Biochemist: A histidine sits on a helix at this site, with a short strand nearby. The target is a YlxR family protein from a Chloroflexota bacterium, and the binder is a nanobody, numbered sequentially rather than by an antibody scheme.

The target is: MVLGGARGGPPRKHPVRSCVACRTARDKRELVRIVRTPDRRVVIDPTGRVAGRGAYLCADGSCWKVALQKGTITRALSTQLPPELVEHLNAGPVAREQGLGD

The starting nanobody is: DVQLVESGGGLVHPGGSLRLSCAASGRTFSTIAMGWFRQAPGKDREFVAAILLASGRTYYADSVQGRFTISRDNDKNSVYLQMNSLKPEDTAVYYCAASTDVYDLKSEPSYLYWGRGTQVTVSS

Modelled complex:
């Protein structure tokens, strides 16, 4: 990986993860973690401390519809999403929807 | 990373009405639902109402069904509790709460974020 773009990037102070939909590597603070817990619930994990299998999405909502359309979250977590979470991801972040919808 | 601030509490006579507001700020993209809980003196905190922010679907405790209405204004990152036909038994501190999951929305453990509470007193 000597020729990779990582040599041109600034030093990172925080862990980096990749969005399951767009594959972009971002600071964890720019991502939202979605977790399948051991009891098979699927929740949003803002703390990073919820036990279970996780998948990351861009926090600004730009990838949420694509992730649903391509099934990348269900594939990463090996489970179906509850309908209420699907509705939330389709609607996008509340602040972003405010600026666009009303 | 989400802050919740309640307002609108106060003193009101039985039969009166009051509207509570809760404004959310911070990383609100993680919140799927918001709701209200209340704690009367000497009692455990109990569920009052909840709303799914995307769909607007609502849930109510039996004791407030038909008298209280929860609503949201996503433009303002806010939820409201319209309380009509108030009774002395409604006297409590009312807390706004936000959930990052969709399970057991009538249960306290489903809510990760909490406000400081606002006092509602129903008295003659």
């Amino acid at each position: 990986m000597v020729l990779g773009g990582a040599r041109g990037g600034p030093p990172r102070k925080h862990p980096v993860r990749s969005c399951v939909a767009c594959r972009t590597a971002r600071d964890k603070r720019e991502l939202v973690r979605i977790v399948r817990t051991p009891d098979r619930r699927v929740v949003i994990d803002p703390t990073g401390r919820v036990a279970g299998r996780g998948a990351y999405l861009c926090a600004d909502g730009s990838c949420w519809k694509v992730a649903l359309q391509k099934g990348t979250i269900t594939r990463a977590l090996s489970t179906q999403l509850p309908p209420e979470l699907v509705e939330h991801l389709n609607a996008g972040p509340v602040a972003r929807e405010q600026g666009l919808g009303d | 990373d989400v802050q919740l601030v309640e307002s609108g509490g106060g003193l009101v006579h039985p039969g009166g009405s009051l509207r509570l507001s809760c404004a959310a700020s911070g990383r609100t993209f993680s919140t799927i639902a918001m709701g209200w809980f209340r704690q009367a003196p000497g009692k455990d905190r109990e569920f009052v109402a909840a709303i799914l922010l995307a769909s607007g679907r609502t849930y109510y405790a039996d004791s407030v069904q038909g008298r209280f209405t929860i609503s949201r204004d996503n433009d303002k990152n806010s939820v409201y509790l319209q309380m009509n036909s108030l009774k002395p038994e409604d006297t409590a501190v009312y807390y706004c709460a936000a959930s990052t999951d969709v399970y057991d929305l009538k249960s306290e453990p489903s809510y990760l974020y909490w406000g400081r509470g606002t006092q509602v007193t129903v008295s003659s």

Structural biologist: Every structure and binding outcome here is a computed prediction, not a measurement. Each variant is made from the best design so far, the incumbent, and compared with it.

Biochemist: What does T100L in CDR3 do?

Structural biologist: Thr100 rests against the target's Ile44 and Pro46, and hydrogen-bonds to the Ile44 backbone through both its own backbone and its side chain. The variant is expected to be a weaker binder. Leucine keeps the packing but loses the bonds, so the threonine hydroxyl probably helps hold the loop against the strand.

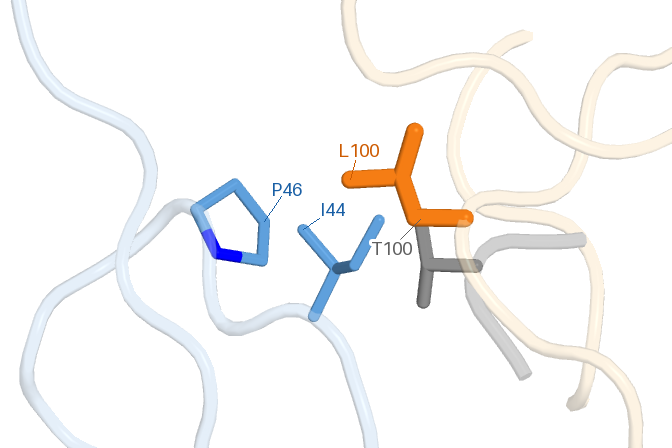
T100L beside target Ile44 and Pro46, with the old side chain gray, the new one orange and target residues blue. Each close-up shows one of several predicted models, with close polar atoms joined by dashes; the text counts only contacts that most of the models share.

Biochemist: And T31I, A54N, S55Y and Y103F together?

Structural biologist: Thr31 grazes target His88, while Ala54 and, faintly, Ser55 meet Glu87. Tyr103 lies against target Arg41, Val43 and Pro82 and hydrogen-bonds to the Val42 backbone. A weaker binder is expected. Asn54 and Tyr55 add contacts along the helix, including a bond from Asn54 to His88, and binder Asp101 gains a salt bridge to Arg41. But Phe103 loses Val42 and Val43, which may outweigh those gains, though no substitution is isolated.

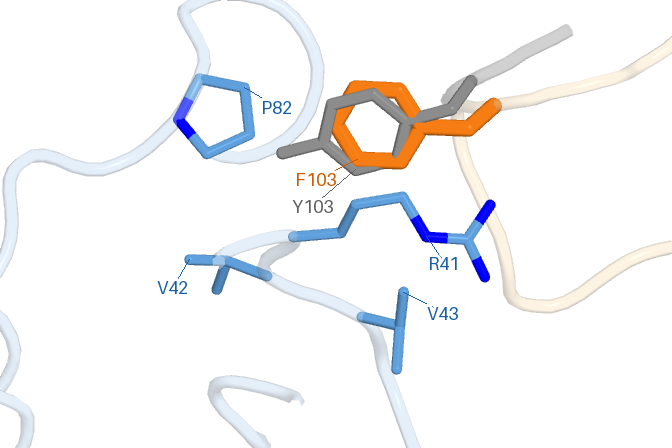
Y103F with target Arg41, Val42, Val43 and Pro82.

Biochemist: What about F29L, S30M, I32N and T100I?

Structural biologist: In CDR1, Phe29 nestles among target Val32, Ala59, Trp64 and Pro93, its backbone bonded to His88. Ser30 brushes Ile44 and Pro46, Ile32 spans Ile44 and His88, and Thr100 holds the strand. This is expected to be a much weaker binder, and no reliable pose emerges. Losing hydrophobic packing along with the threonine hydroxyl is a plausible cause.

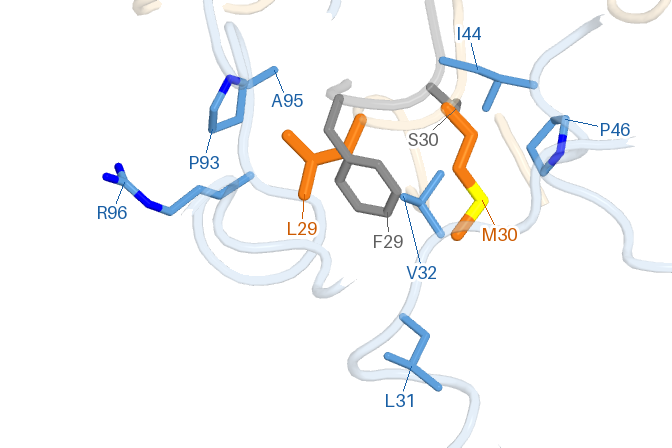
F29L and S30M near target Val32, Ile44, Pro46 and Pro93.

Biochemist: How does V102G fare?

Structural biologist: Val102 in CDR3 leans on target Pro82 and Glu84. With glycine, the nanobody is expected to be a far weaker binder and cannot be placed with confidence. Removing the side chain probably costs packing and loosens the loop.

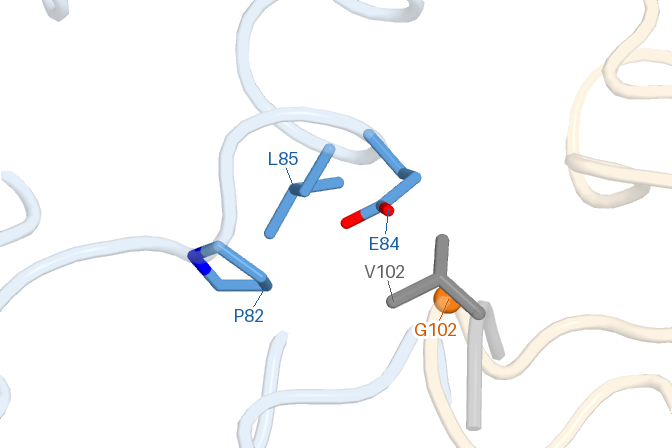
V102G with target Pro82, Glu84 and Leu85.

Biochemist: And next door, D101S?

Structural biologist: Asp101 touches target Val43. The variant is expected to be a stronger binder and becomes the incumbent. Serine keeps that contact and Tyr103 gains packing against Val42, although framework Asn74 leaves target Val94. A small neutral residue may suit the nonpolar Val43 better than a carboxylate does.

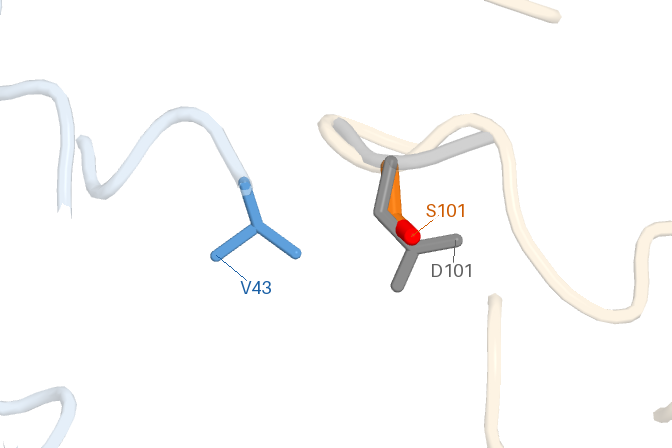
D101S beside target Val43.

Biochemist: What happens with S30V?

Structural biologist: Ser30 only skims target Ile44 and Pro46. Here a stronger binder is expected, so the substitution is carried forward. Valine settles against both residues, probably covering a hydrophobic patch that serine leaves exposed.

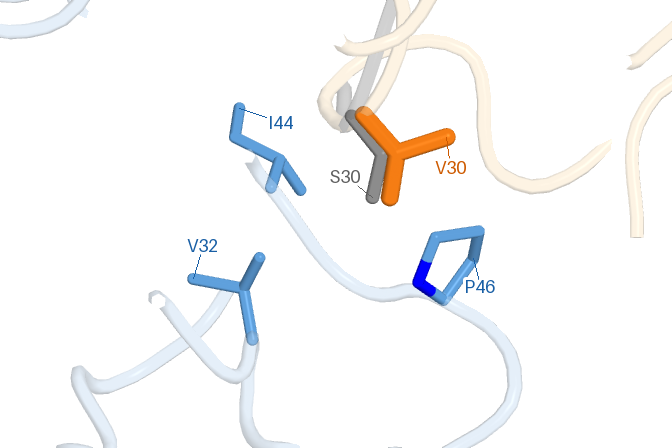
S30V with target Val32, Ile44 and Pro46.

Biochemist: Suppose CDR1 takes G26L, R27L, F29W and I32K.

Structural biologist: Gly26 has no lasting partner, and Arg27 bonds to the backbone of target Leu31. Phe29 meets Val32, Ala59, Trp64 and His88, and Ile32 meets Ile44 and His88. The result is expected to be a much weaker binder, with no trustworthy pose. Lysine may bring charge into a nonpolar contact, or tryptophan may crowd its neighbors; the effects cannot be separated.

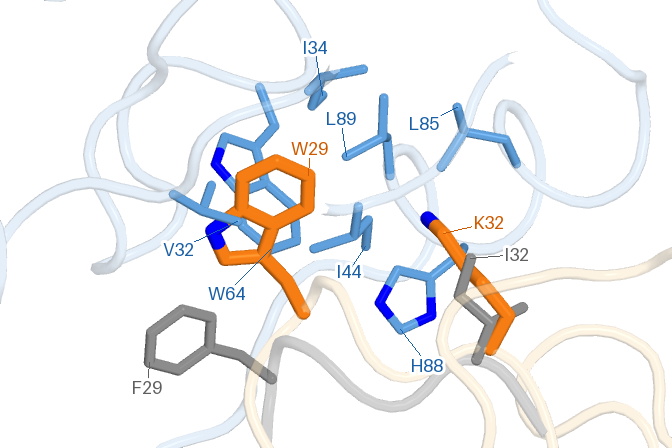
F29W and I32K laid onto the earlier design's pose, near target Val32, Ile44, Trp64 and His88.

Biochemist: What of L53R in CDR2?

Structural biologist: Leu53 makes no consistent contact with the target. The variant is expected to be about as strong a binder as the incumbent, which stays. Arginine finds no partner in this design either.

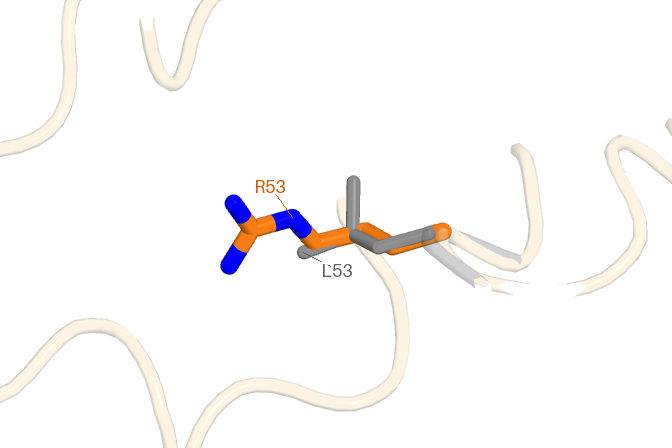
L53R, with no target residue near enough to draw.

Biochemist: And L105F?

Structural biologist: Leu105 in CDR3 also lacks a regular target partner. Phenylalanine is expected to make a weaker binder. It gains no contact, and Ser101 loses target Val43. The ring might shift the loop, but the contacts give no direct explanation.

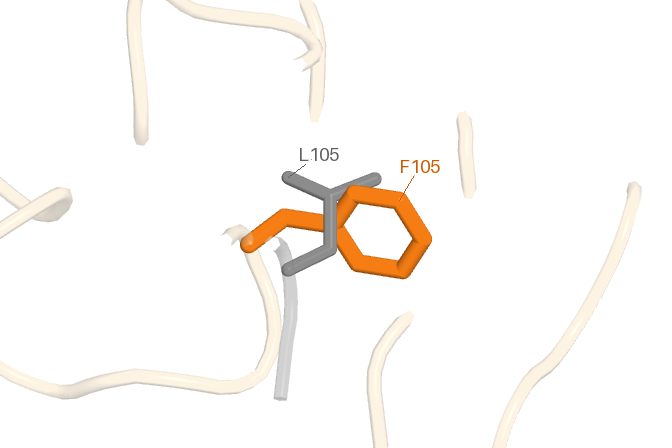
L105F, with no target residue within drawing range.

Biochemist: How about F29G, T31I, L53R and V102P?

Structural biologist: Phe29 occupies the target's Val32, Ala59 and Trp64 patch, Thr31 grazes His88, Leu53 is unengaged, and Val102 meets Pro82 and Glu84. This combination is expected to be a stronger binder, and all four substitutions enter the incumbent. Gly29 gives up the patch but keeps the backbone bond to His88, while Ile31 and Pro102 touch what their predecessors do. Arg53 now hydrogen-bonds to target His88 and the Gly92 backbone and lies against Val94. Since L53R alone changes little, it seems to need its companions. Perhaps removing the ring lets arginine approach while proline stiffens CDR3, but no single substitution can take the credit.

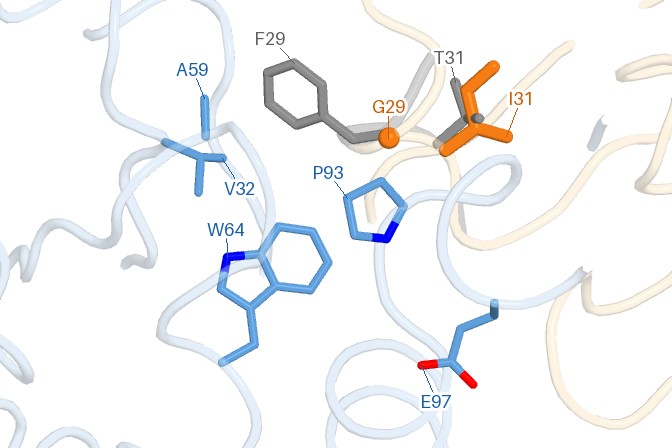
F29G and T31I with target Val32, Ala59, Trp64 and Pro93.

Biochemist: What does Y113F do?

Structural biologist: Tyr113 in CDR3 sits against target Pro46. Expected binding is essentially unchanged, so tyrosine stays. Phenylalanine keeps the contact, suggesting the ring suffices, though Val30 slips off Pro46.

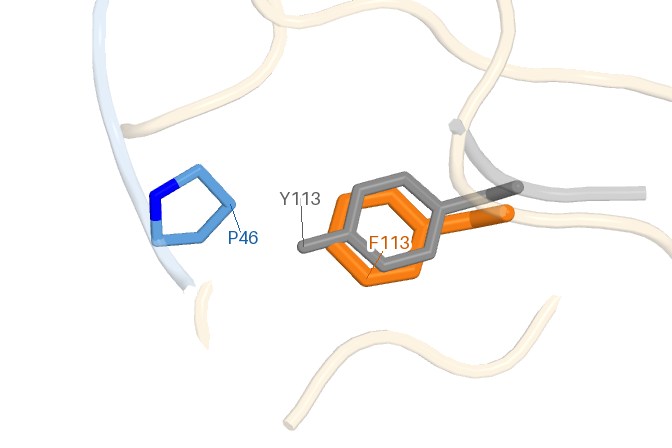
Y113F beside target Pro46.

Biochemist: And I31Y?

Structural biologist: Ile31 just reaches target His88. The tyrosine variant is expected to be a weaker binder. Its contact is equally marginal, so the interface does not explain the decline.

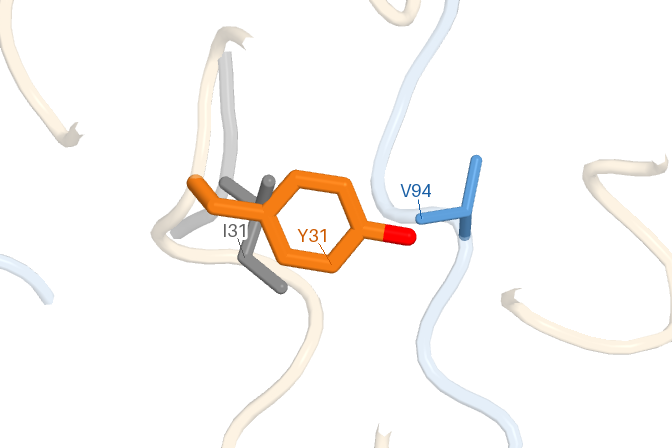
I31Y near target Val94.

Biochemist: What about V30I?

Structural biologist: Val30 covers target Ile44 and Pro46. The variant is expected to be neither a stronger nor a weaker binder, and valine remains. Isoleucine also reaches target Val32, but valine apparently supplies the useful packing already.

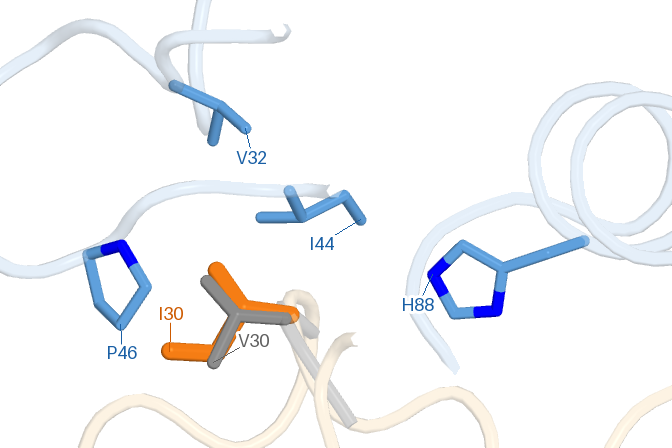
V30I with target Val32, Ile44, Pro46 and His88.

Biochemist: Take R27K, I32V, P102F and L112V together.

Structural biologist: Arg27 bonds to target Leu31, Ile32 touches Ile44 and His88, Pro102 meets Pro82 and Glu84, and Leu112 covers Pro46 and Thr47. A far weaker binder is expected. Lys27 bonds to the target backbone at Arg29 and Leu31, and binder Val32 keeps its partners, but Val112 loses contact and Phe102 moves to Glu84 and Leu85. The binder's Val30, Leu52 and Tyr103 lose Pro46, Glu84 and Pro82, respectively. Such scattered losses suggest a shifted fit, possibly from the bulk at 102 and the shorter reach at 112.

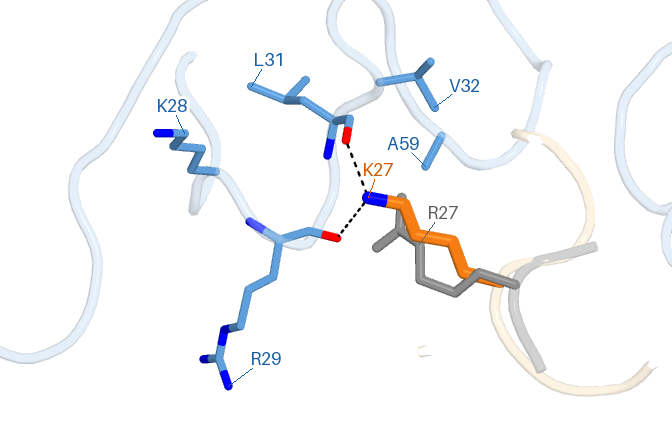
R27K with target Lys28, Arg29, Leu31 and Val32.

Biochemist: How does R53H compare?

Structural biologist: Arg53 engages target His88, Gly92 and Val94. With histidine, the design is expected to be a weaker binder. All those contacts disappear, probably because histidine lacks the reach, which supports a contribution from arginine in this incumbent.

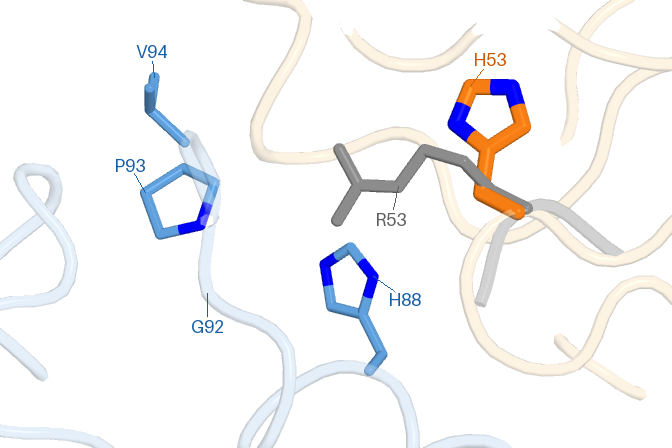
R53H with target His88, Gly92, Pro93 and Val94.

Biochemist: And Y103W?

Structural biologist: Tyr103 lies across target Arg41, Val42, Val43 and Pro82, bonded to the Val42 backbone. The expectation is a weaker binder. Tryptophan retains the packing, and binder Asp75 picks up target Arg96, but the hydrogen bond goes. Phenylalanine loses it too, which points to the tyrosine hydroxyl.

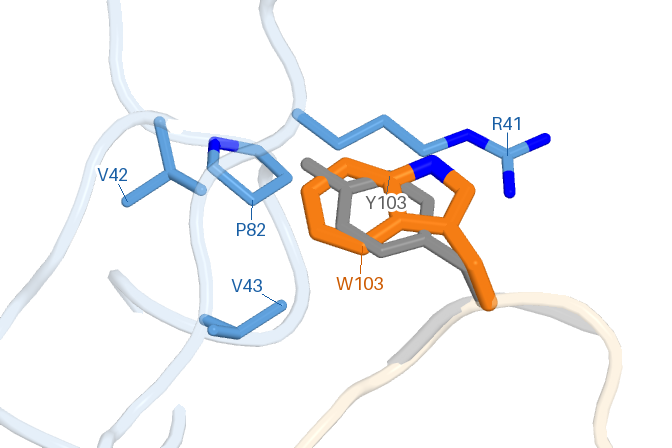
Y103W against target Arg41, Val42, Val43 and Pro82.

Biochemist: What follows from I32Y, L52R, R53L and S101D?

Structural biologist: Ile32 meets target Ile44 and His88, Leu52 meets Glu84, Arg53 holds His88, Gly92 and Val94, and Ser101 touches Val43. This variant is expected to be a much weaker binder, and its placement is uncertain. It removes the bonding arginine and reverses a favorable substitution, and tyrosine may be too large at 32, so the blame could be shared.

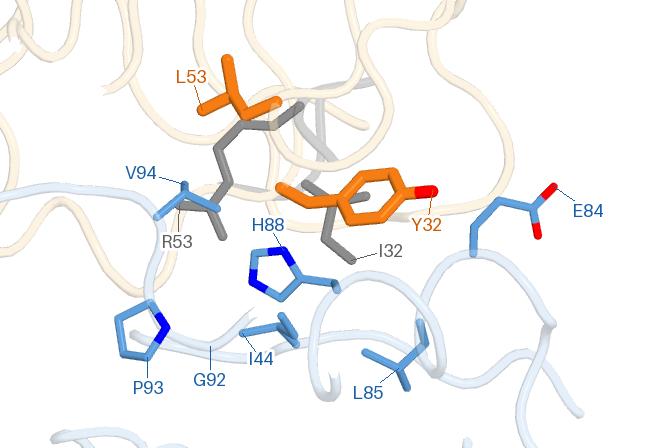
I32Y and R53L near target Ile44, His88, Gly92 and Val94.

Biochemist: What about Y103R?

Structural biologist: Tyr103 links the target's Arg41 to Val43 stretch with Pro82. Arginine there is expected to give a far weaker binder. It keeps Pro82 but leaves the strand for a salt bridge with target Glu84, and binder Asp104 loses its own with Arg41. Pro102 gains Val43 and Leu85, yet the new contacts apparently cannot replace the hold on the strand.

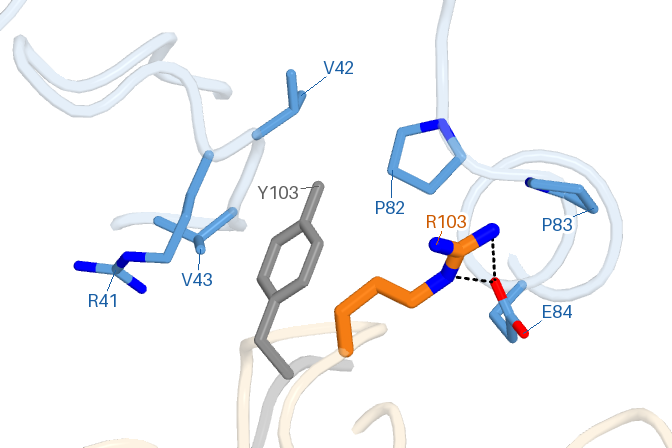
Y103R with target Arg41, Val42, Val43, Pro82 and Glu84.

Biochemist: Which design comes out best overall?

Structural biologist: The incumbent carrying F29G, S30V, T31I, L53R, D101S and V102P. It is expected to be a much stronger binder than the starting nanobody, and its interface is predicted with confidence.

Its sequence is: DVQLVESGGGLVHPGGSLRLSCAASGRTGVIIAMGWFRQAPGKDREFVAAILRASGRTYYADSVQGRFTISRDNDKNSVYLQMNSLKPEDTAVYYCAASTSPYDLKSEPSYLYWGRGTQVTVSS

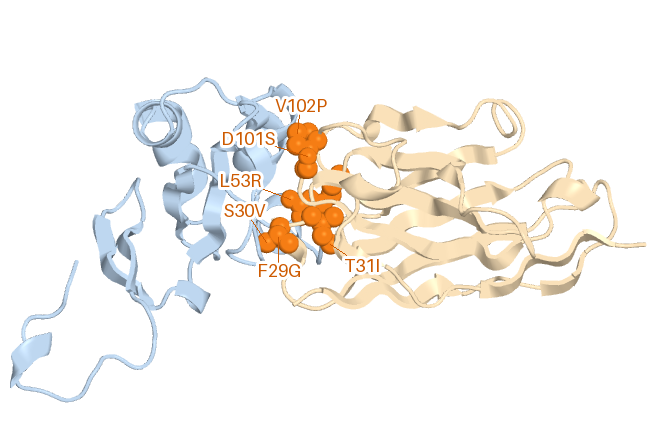
The whole final complex, with the target pale blue, the binder pale orange and side chains that differ from the start as orange spheres.

Biochemist: So what does this target want from a binder?

Structural biologist: The predictions favor a CDR3 that hydrogen-bonds to the target's strand, Thr100 to Ile44 and Tyr103 to Val42, with Asp104 pairing with Arg41. Between them they favor a small neutral serine at 101 and a compact proline or valine at 102. Around target Ile44 and Pro46 they favor nonpolar side chains: valine or isoleucine at binder position 30, along with Ile32, Leu112 and an aromatic ring at 113. Target His88 takes hydrogen bonds from the binder's backbone at 29 and from Arg53, which engages in the company of Gly29, Ile31 and Pro102.

They disfavor replacing Thr100 or Tyr103, putting glycine at 102, shortening the engaged Arg53, and adding rings at 31 or 105. Every variant that alters Ile32 is expected to be a much weaker binder, though each carries other substitutions too. Above all, the predictions favor keeping the hydrogen bonds to the strand over adding contacts elsewhere.